# A nanobody interface on an archaeal DUF91 protein

The surface covered by the nanobody centres on a helix near the start of the target chain, together with its flanking loops and a neighbouring strand. The target is a DUF91 domain-containing protein from Archaea, and the sequence used may be a single domain of it.

Target sequence: MNREKELLYRFIATKRIRGKWMREVPINRLNGKDPWENCLGFRIDAVCIALDGTLWLIEVKRELTRELLGQILTDSYLVHSKHRKAVIVDEVDQQMEEIFRHFDIEVFEV

Starting nanobody: QVQLVESGGGLVQPGGSLRLSCAASGFTLRDYLTYWVRQAPGKGPEWLSHMPPGSDDTKYTDSVKGRFTISRDNAKNTLYLQMNSLKPDDTAVYYCVALDVDNLSFVYWGQGTQVTVSS

All structures and binding outcomes here come from a predictive model, not from measurement. Each step mutates the current lead, the best nanobody so far. Residues are numbered sequentially along each chain, without an antibody numbering scheme.

## CDR3 beside the target strand

The first step, L104Y, comes out far behind the starting design in the prediction. Leu104 of CDR3 lies against target Tyr9 and Ile12 on the helix and Trp21 and Arg23 on the strand. With tyrosine there, the nanobody cannot be placed reliably, perhaps because the ring is too large for the space between these elements. Leucine stays.

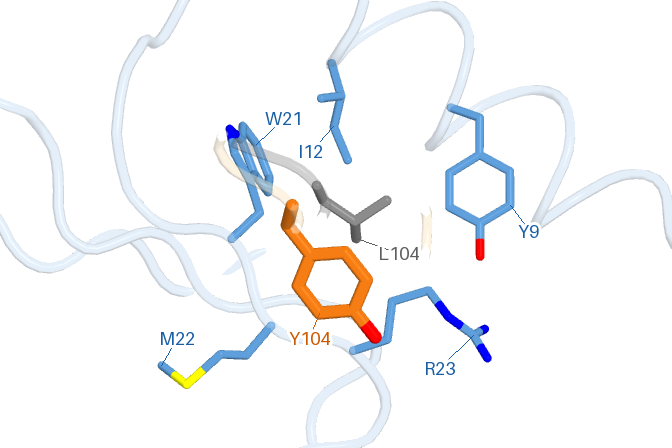
L104Y beside target Tyr9, Ile12, Trp21 and Arg23, with the old side chain gray, the new one orange and target residues blue. In every panel, a dashed line is a polar contact in that particular model; a bond that most other predictions lack is treated as absent in the text.

With S105E, computed binding goes up, and the variant becomes the current lead. Ser105 of CDR3 forms a hydrogen bond to the backbone of target Gly19, whereas glutamate only grazes that residue. The contacts do not explain the gain, although a negative charge may suit this lysine- and arginine-rich stretch of the target.

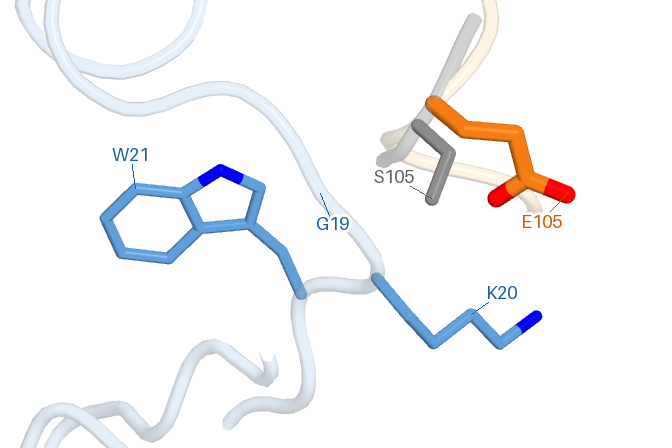
S105E beside target Gly19, Lys20 and Trp21.

## The helix face around Tyr9 and Glu6

The pair L33V/V97L underperforms badly in silico and is dropped. In the current lead, Leu33 of CDR1 rests on target Met1 and Tyr9, while Val97 of CDR3 just reaches Ala13. The variant has no dependable binding mode. Shortening one side chain could remove packing and lengthening the other could cause crowding, but their effects cannot be separated.

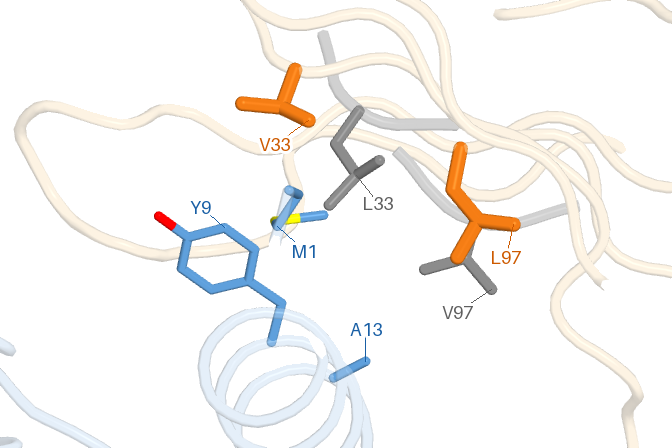
L33V/V97L with target Met1, Tyr9 and Ala13.

V101T leaves computed binding about the same, so the current lead stands. Both valine and threonine at this CDR3 position sit against target Tyr9. They have nearly the same branched shape, which probably lets a hydroxyl replace a methyl group without disturbing the contact.

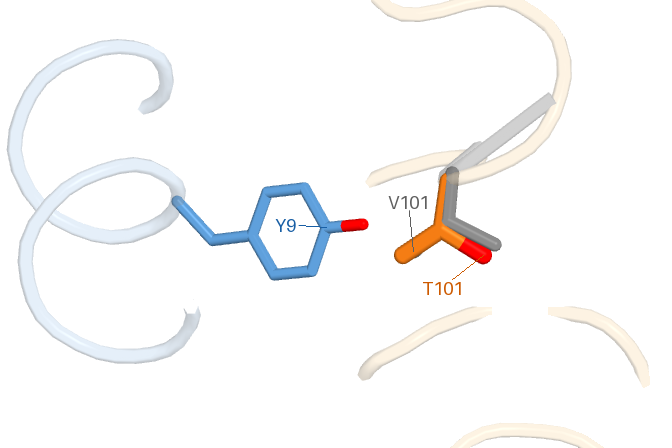
V101T next to target Tyr9.

K59I comes out roughly level in the prediction and is not carried forward. Lys59 of CDR2 lies along target Glu6 and forms a salt bridge with it. Isoleucine makes only marginal contact there, and framework Trp109 also loses its packing against target Ala13. The salt bridge therefore seems dispensable, as charge pairs exposed to water often are.

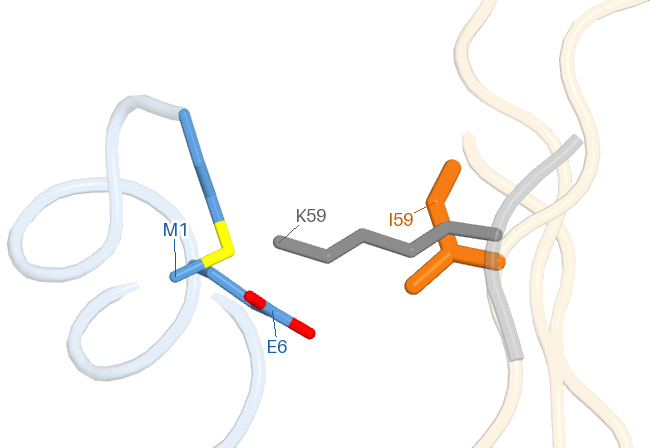
K59I with target Met1 and Glu6.

## Where helix and strand meet

L99E/L104F brings a large predicted loss and is discarded. In the current lead, both CDR3 leucines contact target Tyr9, and Leu104 also meets Ile12 and Trp21. No trustworthy complex emerges for the variant. Burying a carboxylate against the tyrosine could be costly, as could fitting in a rigid phenyl ring.

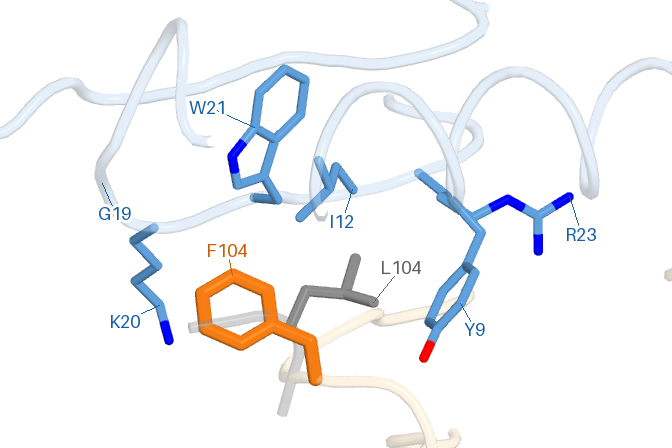
The L104F mutation among target Tyr9, Ile12, Trp21 and Arg23.

The K59H/L104I variant is predicted to bind far more weakly, and neither mutation is kept. It alters both the salt bridge partner of target Glu6 and the leucine against Tyr9, Ile12 and Trp21, leaving the nanobody's placement uncertain. Since position 59 tolerates isoleucine, suspicion falls on the altered branching at 104, though this step does not isolate it.

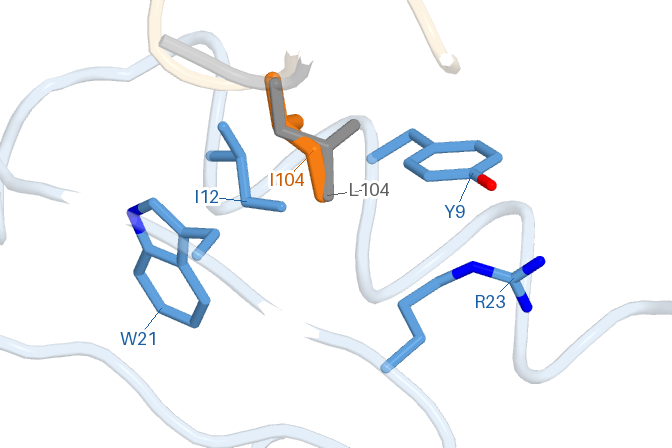
The L104I mutation with target Tyr9, Ile12, Trp21 and Arg23.

L104V alone sends computed binding sharply down, and the current lead is unchanged. The leucine's contacts with target Tyr9, Ile12 and Trp21 give way to an unresolved interface. Valine is hydrophobic too, but it is shorter and branches closer to the backbone. Since both a smaller and a larger residue do poorly, the site appears to select for leucine's particular shape.

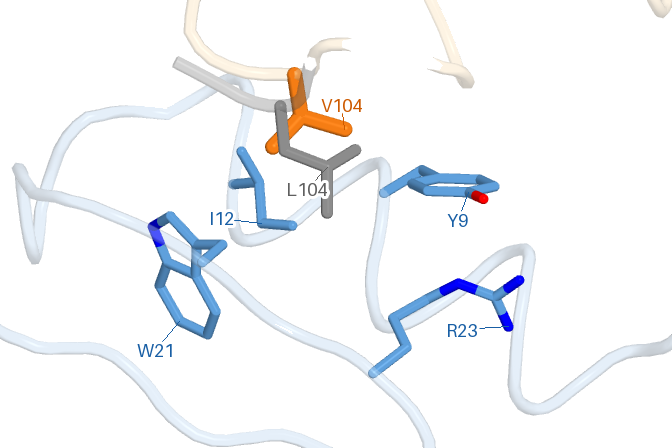
L104V with target Tyr9, Ile12, Trp21 and Arg23.

V101T/N103T outperforms the current lead in silico, and both CDR3 mutations are carried forward. Thr101 keeps the contact with target Tyr9, while Thr103 brushes Trp21, where Asn103 has no stable partner. Because V101T alone is neutral, the gain probably comes from N103T or from the combination, although so light a contact hardly explains it.

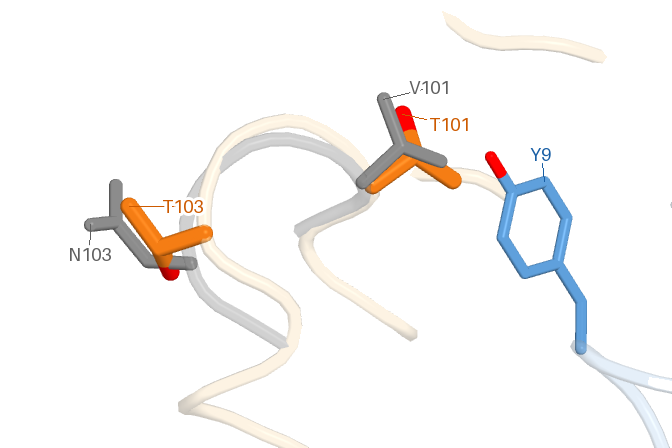
V101T/N103T near target Tyr9.

## Along the helix from Met1 to Lys15

P52E yields a predicted gain and joins the current lead. Pro52 of CDR2 makes no lasting contact with the target, whereas glutamate just reaches Met1. A carboxylate may suit the amino end of the modelled chain, and removing proline may also relax the loop.

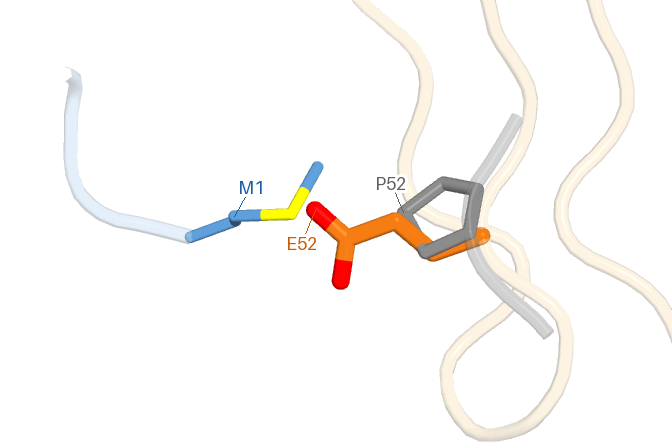
P52E beside target Met1.

V107D falls far behind in the prediction and is rejected. Val107 of CDR3 nestles against target Ala13 and Lys15, and its backbone forms a hydrogen bond to Lys15. Aspartate leaves no convincing bound arrangement. Despite the nearby lysine, the cost of stripping water from a charged group probably outweighs any attraction.

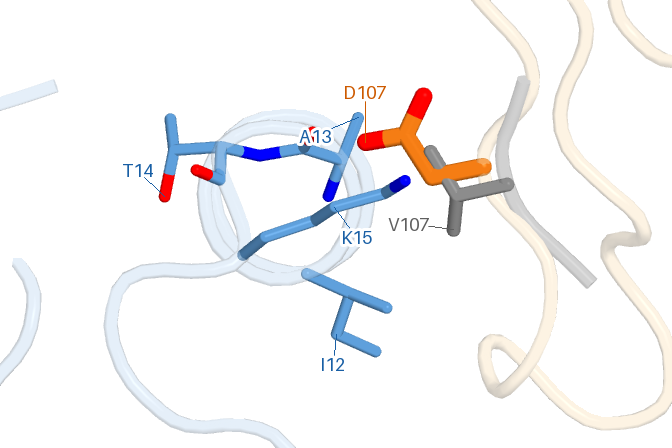
V107D, laid onto the earlier design's pose, with target Ile12, Ala13, Thr14 and Lys15.

Computed binding goes down with Y35F, so the current lead keeps tyrosine. Tyr35 of CDR1 only skims target Tyr9 and Arg10, while phenylalanine packs against both and against Ala13. The framework gains contacts too, Val37 with target Ala13 and Pro45 with Thr14 and Arg16. However, binder Trp47 and Val107 lose their packing on Ala13, and His50 loses Met1. The new contacts seem to come at the expense of more useful ones.

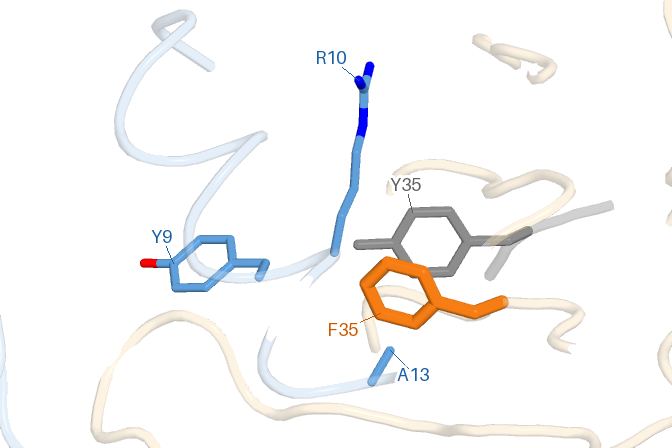
Y35F with target Tyr9, Arg10 and Ala13.

## CDR1 and CDR3 across the helix

T103F/L104Y underperforms by a wide margin in silico and is set aside. In the current lead, Thr103 lightly touches target Trp21, and Leu104 contacts Tyr9, Ile12, Trp21 and Arg23. The doubly aromatic variant has no well-defined position on the target. L104Y causes a similar loss in the first step and may be sufficient here, so the effect of Phe103 is unknown.

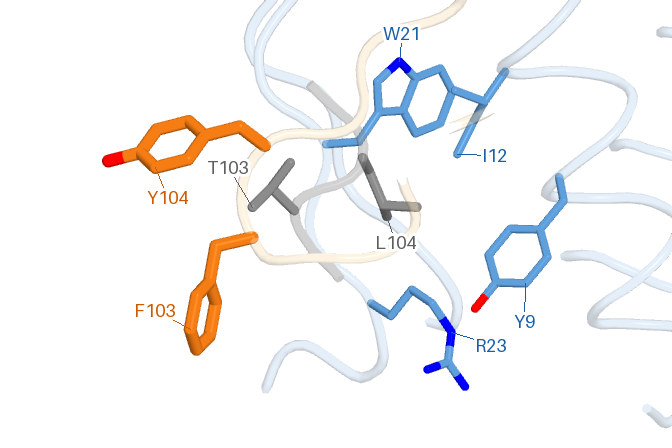
T103F/L104Y, laid onto the earlier design's pose, with target Tyr9, Ile12, Trp21 and Arg23.

For L33I/V107P the predicted loss is large, and the current lead stands. Ile33 keeps the leucine's contact with target Met1 but loses Tyr9. Pro107 retains none of the valine's contacts with Ala13 and Lys15. The nanobody shifts, separating its Trp47 from target Ala13, His50 from Met1 and Leu104 from Ile12. Proline restricts the backbone and lacks an amide hydrogen, which could explain the missing hydrogen bond, but either mutation may contribute.

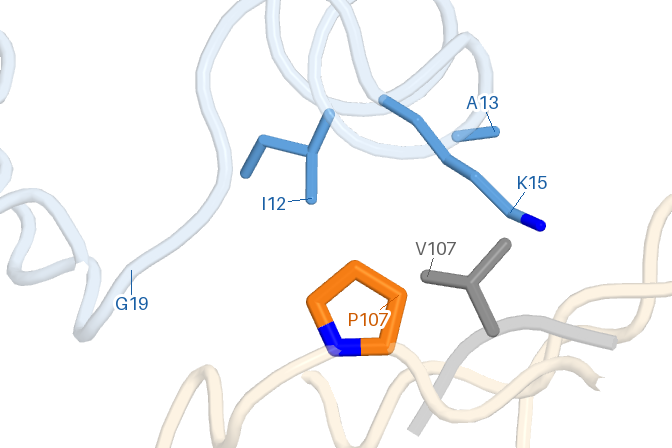
The V107P mutation with target Ile12, Ala13, Lys15 and Gly19.

Y35W/S55T is predicted to bind more tightly and becomes the current lead. Tryptophan replaces the tyrosine's glancing contacts with packing against target Tyr9, Arg10 and Ala13. Position 55 of CDR2 has no consistent target contact before or after, making Trp35 the likelier, though unproven, cause. Phenylalanine reaches the same residues, but the indole does so without the loss of contacts elsewhere, which may account for the opposite outcomes.

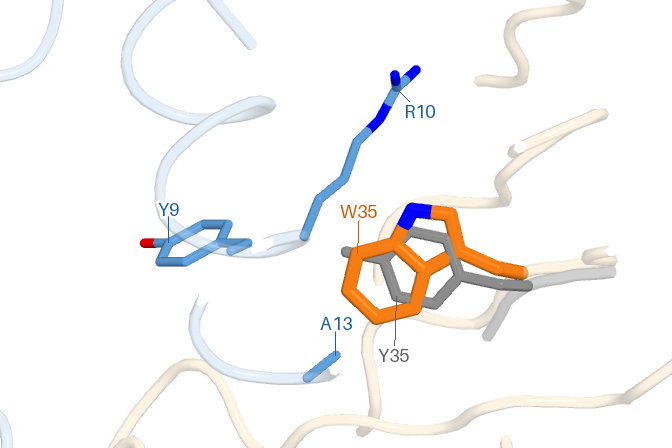
The Y35W mutation with target Tyr9, Arg10 and Ala13.

With V107F, computed binding drops steeply, and valine is retained. Phenylalanine still touches target Lys15, but the backbone hydrogen bond and the packing on Ala13 disappear. Framework Trp47 loses Ala13 as well. The bulky ring plausibly pries the nanobody away from the end of the helix.

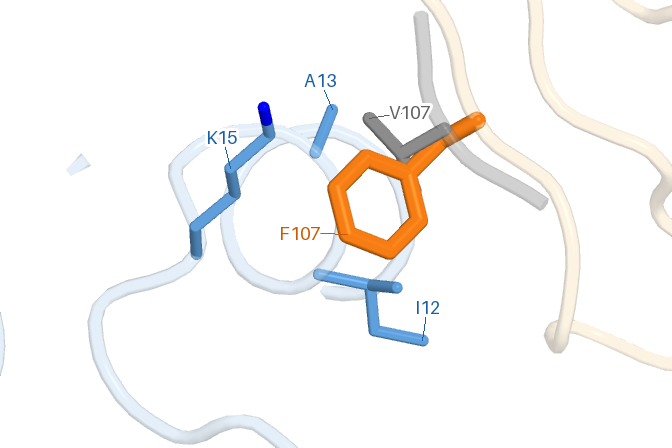
V107F beside target Ile12, Ala13 and Lys15.

W35Y/L99V comes out far behind in the prediction and is not adopted. The restored Tyr35 keeps target Arg10 but gives up packing on Tyr9 and Ala13. Val99 only grazes Tyr9 and Ala13, where leucine sits firmly against Tyr9. Both mutations thus reduce the cover over the target tyrosine, a likely reason for the loss, though their shares are unknown.

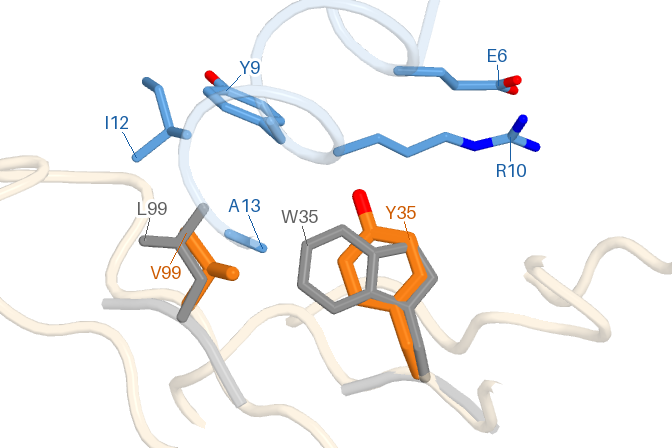
W35Y/L99V with target Glu6, Tyr9, Arg10, Ile12 and Ala13.

## The interface as a whole

The best design carries Y35W/P52E/S55T/V101T/N103T/S105E. It comes out far ahead of the starting nanobody in the prediction, with a confidently modelled interface.

Final nanobody: QVQLVESGGGLVQPGGSLRLSCAASGFTLRDYLTWWVRQAPGKGPEWLSHMEPGTDDTKYTDSVKGRFTISRDNAKNTLYLQMNSLKPDDTAVYYCVALDTDTLEFVYWGQGTQVTVSS

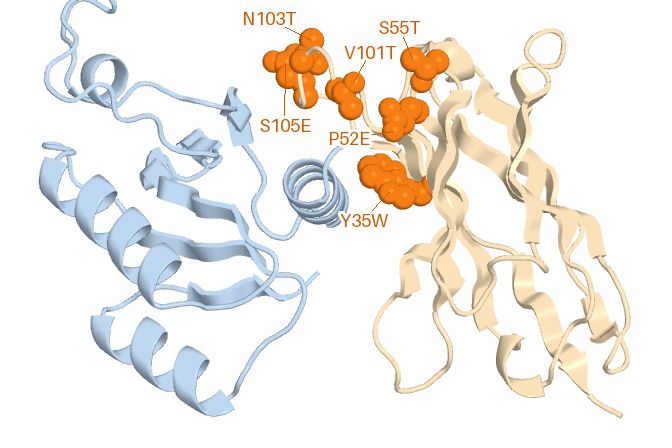
The final complex, with the target pale blue, the nanobody pale orange and side chains that differ from the start as orange spheres.

The predictions favor a binder that closely covers target Tyr9 and Ala13. Binder Leu33, Trp35, Leu99, Thr101 and Leu104 surround Tyr9, while Trp35, Trp47, Val107 and Trp109 cover Ala13, with Trp109 also hydrogen bonding to its backbone. Of the residues tried, leucine suits position 104, where it spans helix and strand, and valine suits 107, where the backbone bonds to target Lys15. Tryptophan appears to be the best aromatic at 35.

Polar residues are favored around this core. In the final model, Glu52 hydrogen bonds to the backbone of target Met1, and Thr103 and Glu105 accompany predicted gains despite little direct contact. Lys59 pairs with target Glu6 but also lies near the like charge of Arg3, and it appears replaceable.

The changes to avoid are larger or smaller side chains at 104, and negative charge, bulk or probably proline at 107. Replacements of Leu33 and Leu99, tested only in pairs, also accompany large predicted losses. Added packing is favored only where it leaves the existing contacts along the helix in place.